Recognition of Ribonuclease PH by a Helical Minibinder

A binder at this site on ribonuclease PH from Enterobacteriaceae has to fit a chemically uneven surface. A helix rich in alanine and other small residues runs through it, with aliphatic side chains on neighboring strands and loops and scattered charges around them. In this case an 80-residue minibinder is mutated by a script, and each variant is built on and compared with the running best. All structures and binding effects are model predictions, and experiments might show otherwise.

Target sequence: MIQADGGTRTASITGACVALADALNKLVAAGKLKANPLKGMVAAVSVGIVNGEALCDLEYVEDSAAETDMNVVMTEDGRIIEVQGTAEGEPFTHEELLALLALAREGIESIVTTQKAALEN

Starting binder: QSALAFFALFFGADDPELVEDFFAFVEDVAERFEEEDNPEDFLAYFEEYLDEYIEEVEDNPELRRLAEALLLVMRTIFRN

Folding the sequences together gives this model.
Amino acid sequence: MIQADGGTRTASITGACVALADALNKLVAAGKLKANPLKGMVAAVSVGIVNGEALCDLEYVEDSAAETDMNVVMTEDGRIIEVQGTAEGEPFTHEELLALLALAREGIESIVTTQKAALEN
Amino acid sequence: QSALAFFALFFGADDPELVEDFFAFVEDVAERFEEEDNPEDFLAYFEEYLDEYIEEVEDNPELRRLAEALLLVMRTIFRN
């Protein structure tokens, strides 16, 4: 069961990608489109730092313990489309940003696997 | 259909009419895609069309969120 009140932007992006791919596949199957022009999947995750640790998939960020919350949108091959984050206390460092992006990349890979499974019959 | 169920789970949307309206919009855009030879012109058309659609549904924040997510995804399929 998916919570509707947290991470809704990341969930919207991930779900919209599946919905678009499915609609285009149906048009191809019906002969209305020659091929699906979608080059790959797009997904989004939330990452952040909680008690000095980088965590992924912060669904409704374990309450107020998070020091940073960052949303990352990537292609399935790891290219960045969007990075949006705000440090609540101290600004985060360059090294922390890179760690969050690496963690986001791993999360994206997992979500893309789920998206592709959802598109199979 | 599995993809539609996945969509509903991720959006938390349990209004079937809203989901059907969104899919109808996606199909309309996709059918126009086949008739364009220049992807950059189609992308510009699609962005303009989607911006107008978002304004027409400004009183429905869930549909606005879905349309904005679609715009982001569509920009990805036209980048090489």

At the start, binder helix 1 lies against target residues including A11, T14, V18 and A118. Helix 2 touches target A19 and L27, and helix 4 runs from target T8 past I13 to L38 and V42.

1. The first variant carries S2R in helix 1 and L72F in helix 4, whose original residues touch target A118 and I13, respectively. It scores above the start and becomes the running best. Binder R2 keeps the serine's contact, while F72 spans target I13, V73 and I81. The ring probably covers this hydrophobic patch more fully, although neither mutation is tested alone.

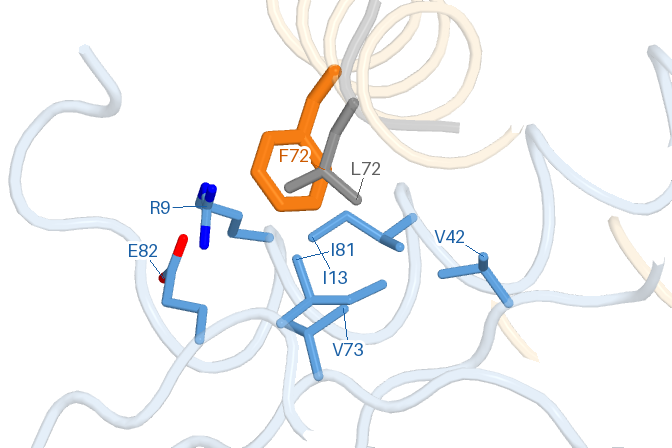
L72F near target I13, V73 and I81, with the old side chain gray, the new one orange and target residues blue. Dashes in these pictures mark polar contacts in a single prediction; some don't hold up in repeat predictions, and the text doesn't count them.

2. F72W enlarges the ring on that patch, and N80D changes the binder's last residue, which grazes target R79. The result is a predicted loss, and both are dropped. Tryptophan retains the patch and reaches target E82, while aspartate only brushes target K39. The larger ring may fit less well, but the added charge could also be responsible.

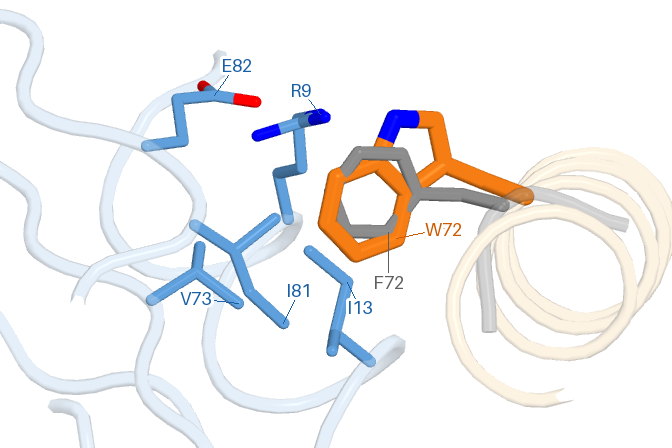
F72W beside target I13, V73, I81 and E82.

3. I77L alters a helix 4 residue resting on target L38 and V42. This variant is expected to be a stronger binder and is kept. Leucine has the same partners, and binder A30 and F33 gain contacts with target A23 and P37. Since the two side chains are isomers, shape is the likely cause: moving the branch away from the backbone may let the helices settle better.

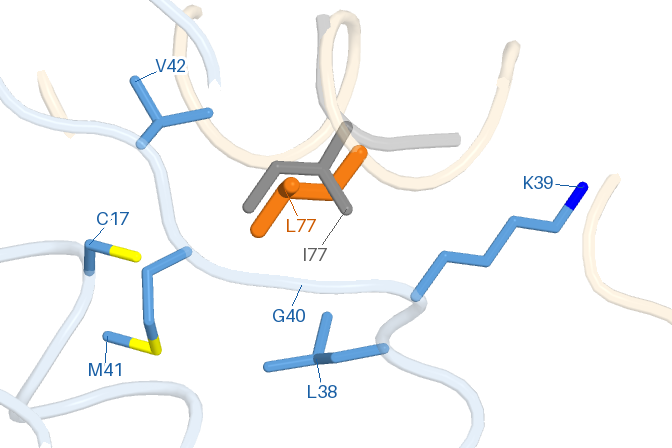
I77L beside target L38, G40 and V42.

4. A3E, F11I, F33L and F72Y come together. Beforehand, binder A3 touches target D22, F11 meets target A11 and S12, F33 meets target L33 and P37, and F72 covers its hydrophobic patch. The variant scores below the running best and is discarded. Tyrosine hydrogen-bonds to target E82 but leaves I81, and the other three new residues make only glancing contact. One polar bond apparently cannot repay the lost packing.

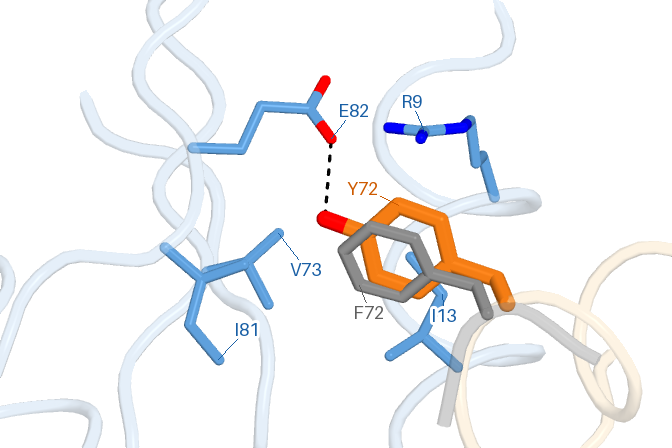
F72Y with target I13, V73, I81 and E82.

5. The next mutations are V26F, E62S, A69E and M74Y. Binder V26 sits on target A19 and L20, and A69 on target S12 and I13; M74 grazes target L20, and E62 has no lasting partner. A large predicted loss follows, and none is retained. Binder F26 adds target A23, E69 forms a salt bridge with target R9, and the other two make no stable contact. Crowding or partial burial of the carboxylate may outweigh the ion pair.

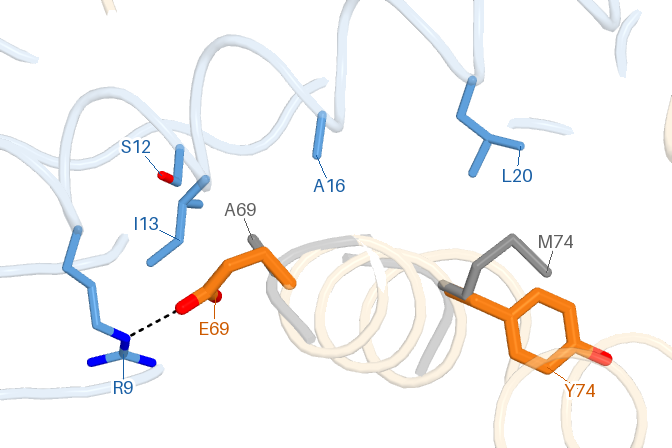
A69E and M74Y with target R9, S12, I13 and L20.

6. F78L shrinks a helix 4 residue lying against target P37 and L38. Predicted binding is essentially unchanged, so phenylalanine stays. Leucine holds both contacts, and binder L77 adds one with target G40, suggesting that this loop needs no aromatic partner.

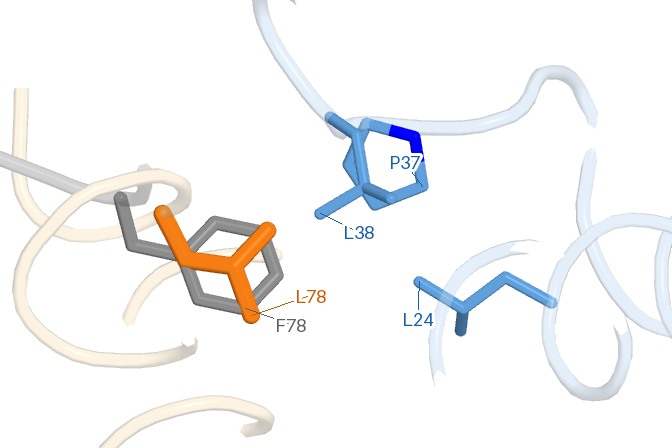
F78L near target L24, P37 and L38.

7. A3Q, F10M, F11Q and M74K are combined. Binder A3 touches target D22, the two phenylalanines together cover target A11, S12 and T14, and binder M74 skims target L20. The variant is expected to be a weaker binder and is set aside. The binder shifts on the target, and of the new residues only Q11 makes a firm contact, with target A11. Looser anchoring of helix 1 is a plausible cause.

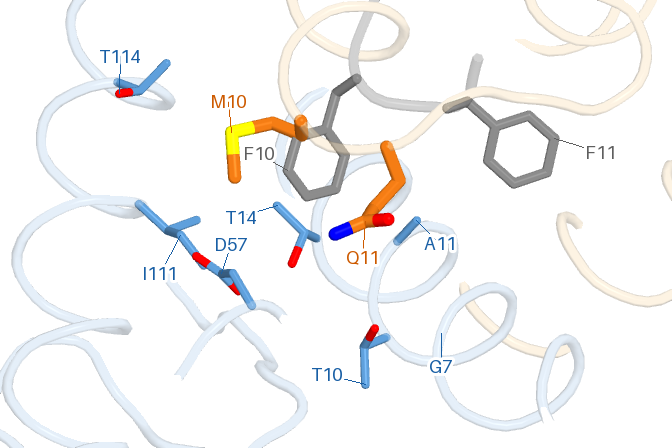
F10M and F11Q near target A11 and T14.

8. F10Q and F11V replace the same two rings, joined by E34S and R65I, whose old side chains touch target K32 and T8. This set scores above the running best, and all four carry forward. Binder Q10 keeps target A11 and T14, I65 keeps target T8, and V11 and S34 touch only lightly. Binder E31 gains a salt bridge with target K32, which may help, as may removing an arginine near target R9; no single mutation can be credited.

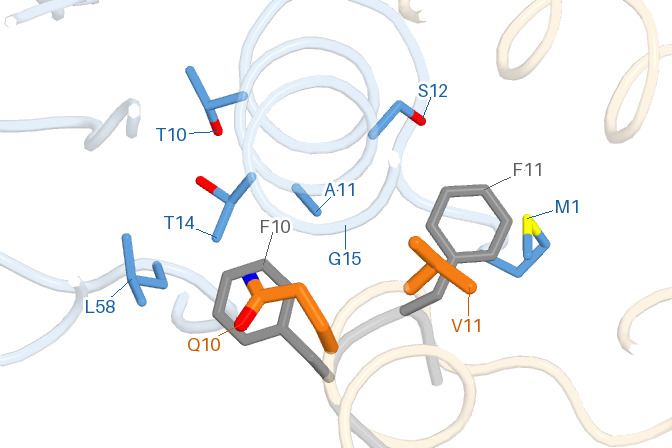
F10Q and F11V with target M1, A11, S12 and T14.

9. F22L changes a helix 2 residue touching target A16, and R79P a tail residue with no regular partner. The pair brings a predicted loss and is dropped. Proline meets target P37, but leucine makes no lasting contact, and binder T76 leaves target I81. Either lost contact might contribute, though gains elsewhere blur the explanation.

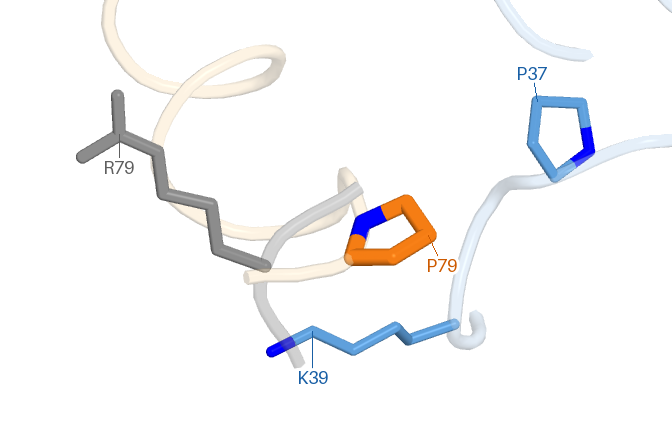
R79P near target P37 and K39, with the old binder laid onto the new pose.

10. This variant combines A3I, F22Y, F33L and L66R. Binder A3 touches target D22 and shares a backbone hydrogen bond with target A118; the other three meet target A16, P37 (lightly) and S12, respectively. It scores below the running best, which stands. Isoleucine spreads over target V18, D22, A118 and L119 without that hydrogen bond, while the other positions loosen or lose contact. Those losses seem to outweigh the extra packing.

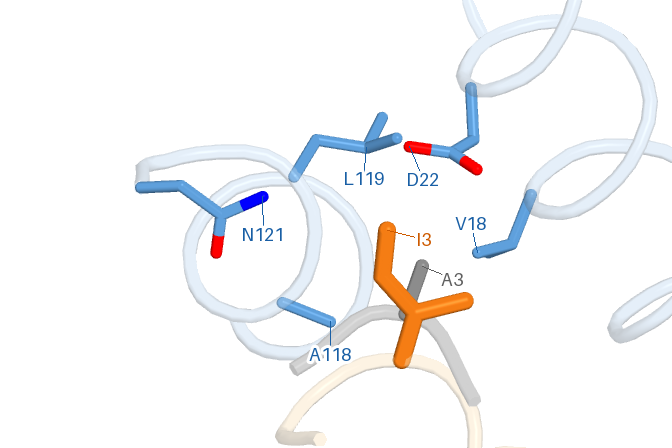
A3I among target V18, D22, A118 and L119.

11. F7H replaces a ring lying on target G15, and E27Q neutralizes a helix 2 glutamate that touches target A23 and pairs with K26, close to the like-charged D22. Weaker binding is predicted, so neither is kept. Histidine has no stable contact, glutamine touches target A23 and K26 without a salt bridge, and binder Q10 loses its packing. Glycine leaves the target backbone exposed, and phenylalanine may cover it better than a smaller, polar ring.

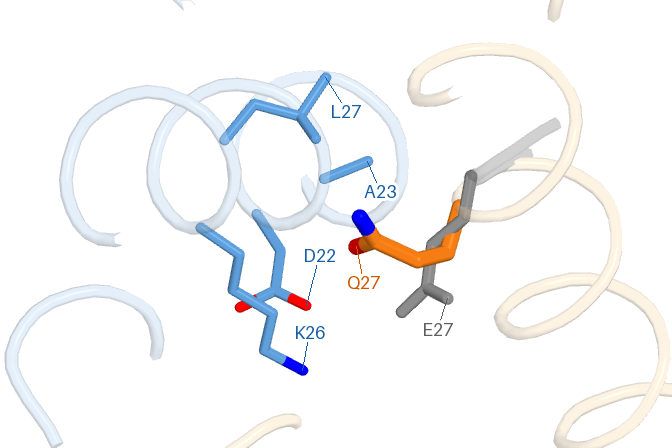
E27Q beside target D22, A23 and K26.

12. I65N and A69F alter successive turns of helix 4, where isoleucine touches target T8 and alanine faces target S12 and I13. The variant scores far below the running best and is discarded. Asparagine loses its hold, while phenylalanine contacts target R9, S12 and I13. The ring may be too bulky for this close approach of helices, though the polar replacement could share the blame.

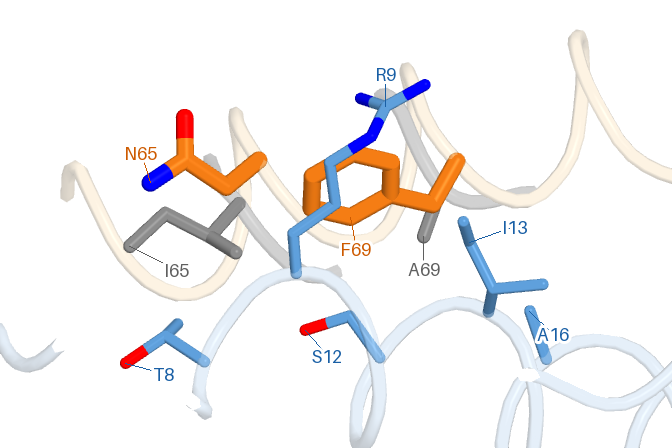
A69F and I65N with target T8, R9, S12 and I13.

13. F22L, V26T and E27Q change the helix 2 face that meets target A16, A19, L20, A23 and K26, while A69E again replaces the alanine opposite target S12 and I13. The predicted loss is large, and all are dropped. Binder E69 pairs with target R9 but leaves I13. Binder T26 keeps its contacts, L22 disengages, and Q27 lacks the salt bridge. Three large losses now share a bigger residue at position 69, suggesting that space there is tight.

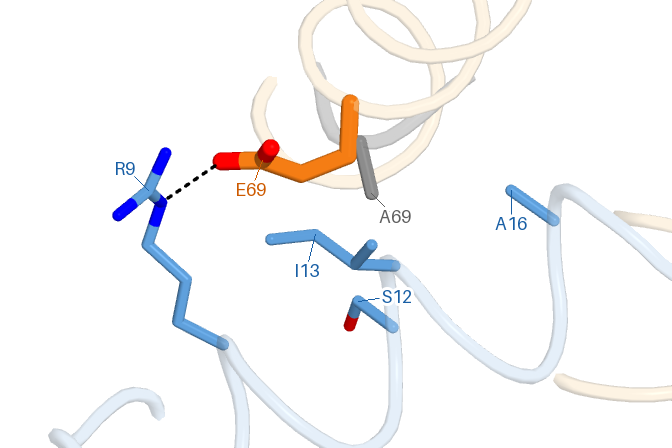
A69E among target R9, S12, I13 and A16.

14. D15M replaces a binder loop aspartate that has no persistent contact with the target. The variant is expected to be a weaker binder, so aspartate remains. Methionine finds no partner either, and the contacts do not explain the result.

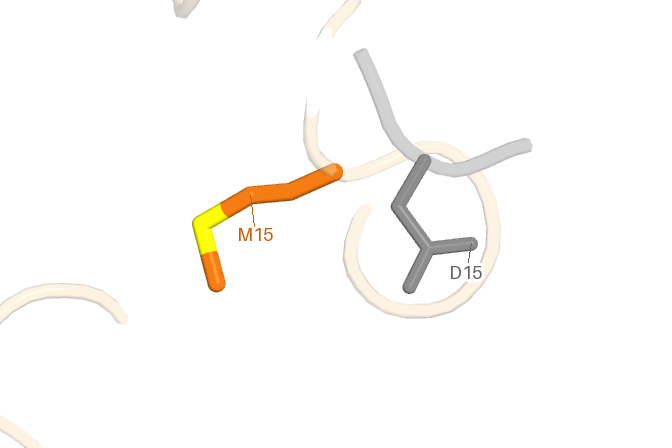
D15M, with no target residue close enough to draw.

15. F78L returns, now in a binder carrying the mutations of variant 8, where F78 has no steady hold on the target. This time it gives a predicted gain and is adopted. Leucine rests on target P37 and L38, and binder L77 gains a contact with target G40 and a backbone hydrogen bond to target K39. The mutation probably helps because it restores packing here, whereas in variant 6 it mostly preserved what was present.

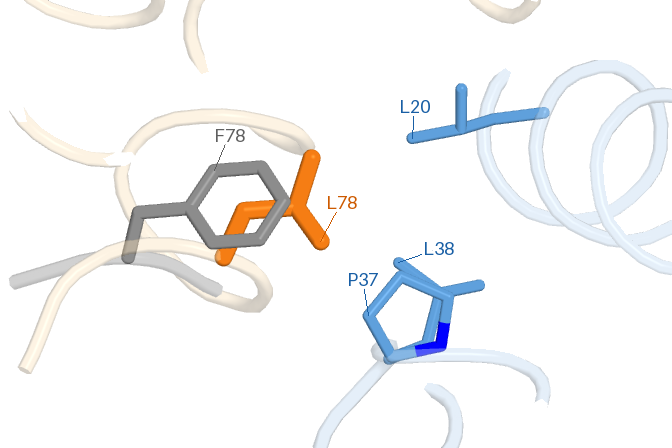
F78L near target L20, P37 and L38.

16. P39Q changes a helix 3 proline with no regular target partner. The variant scores about level with the running best and is not adopted. Glutamine also stays off the target, and contacts lost elsewhere with target A23 and I13 appear to cost little.

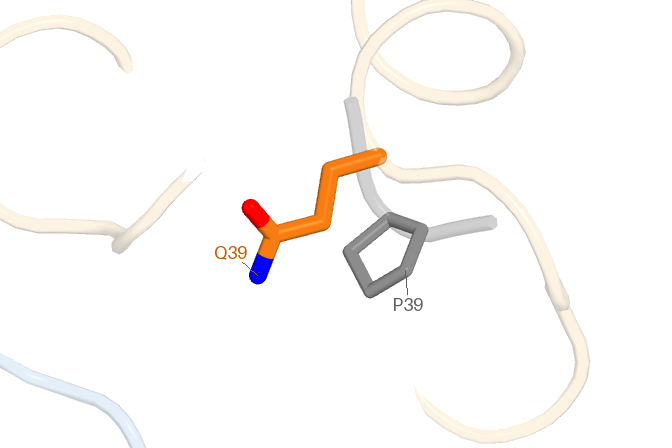
P39Q, with no target residue near enough to show.

17. F6Y, Q10F, E27Y and L70M are made together. Binder F6 nestles among target T14, V18, T114, Q115 and A118; Q10 touches target A11 and T14, E27 pairs with target K26, and L70 meets target L20. The outcome is a predicted loss, and the set is dropped. Binder Y27 and M70 broaden their packing, but the salt bridge goes, and neither Y6 nor F10 holds contact. The snug site at position 6 may have no room for a hydroxyl.

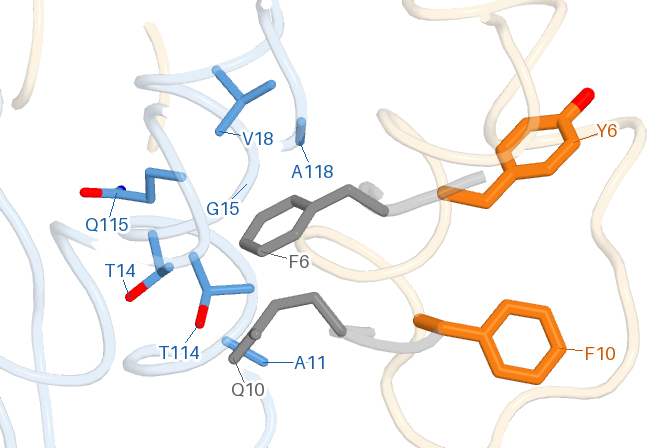
F6Y and Q10F with target A11, T14, V18, T114, Q115 and A118.

18. G12P, E27Q, E68R and R79P form this variant. Binder G12 and R79 make backbone hydrogen bonds with target M1 and K39, E27 pairs with target K26, and E68 has no stable partner. Predicted binding scarcely changes, and the running best stays. Both hydrogen bonds and the salt bridge disappear, as does binder F22's contact with target A16, while binder P79 and F7 gain target P37 and A19. The lost interactions seem either modest or offset by the new packing.

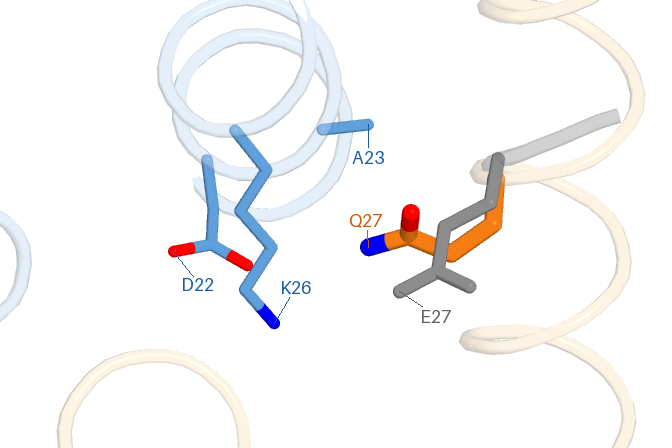
E27Q near target D22, A23 and K26.

The best design overall is variant 15, which is expected to be a much stronger binder than the start. It carries S2R, F10Q, F11V, E34S, R65I, L72F, I77L and F78L.

Final binder: QRALAFFALQVGADDPELVEDFFAFVEDVAERFSEEDNPEDFLAYFEEYLDEYIEEVEDNPELRILAEALLFVMRTLLRN

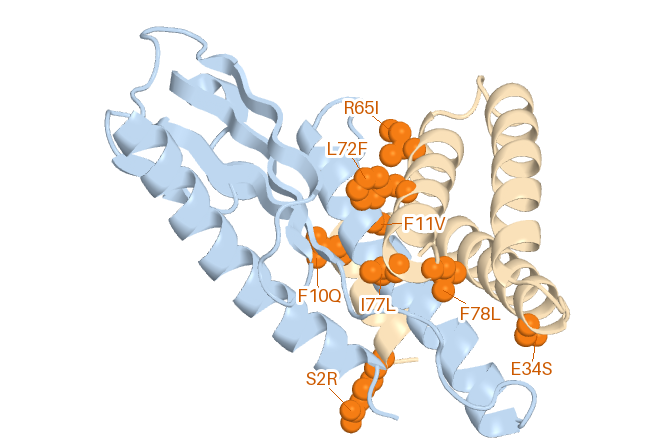
The final complex, with the target pale blue, the binder pale orange and side chains that differ from the start as orange spheres.

The predictions favor closely fitted nonpolar side chains along binder helix 4. The clearest evidence, from single mutations, supports leucine at 77 against target L38 and V42 and, depending on the background, leucine at 78 against target P37 and L38. Combined mutations point less firmly to phenylalanine at 72 over target I13, V73 and I81, isoleucine at 65, and a small alanine at 69.

On the other helices, the favored design keeps binder F6, F7 and F22 over the target's small helical residues, with compact A3 and V26 alongside; positions 10 and 11 need not be aromatic. Binder E27 and E31 meet target K26 and K32 at the rim, although the first pair appears dispensable. The predictions argue against bulk or charge at 69 and against larger or more polar rings at 6, 7, 22 and 72. They also discourage buying a new hydrogen bond or salt bridge at the expense of nonpolar fit.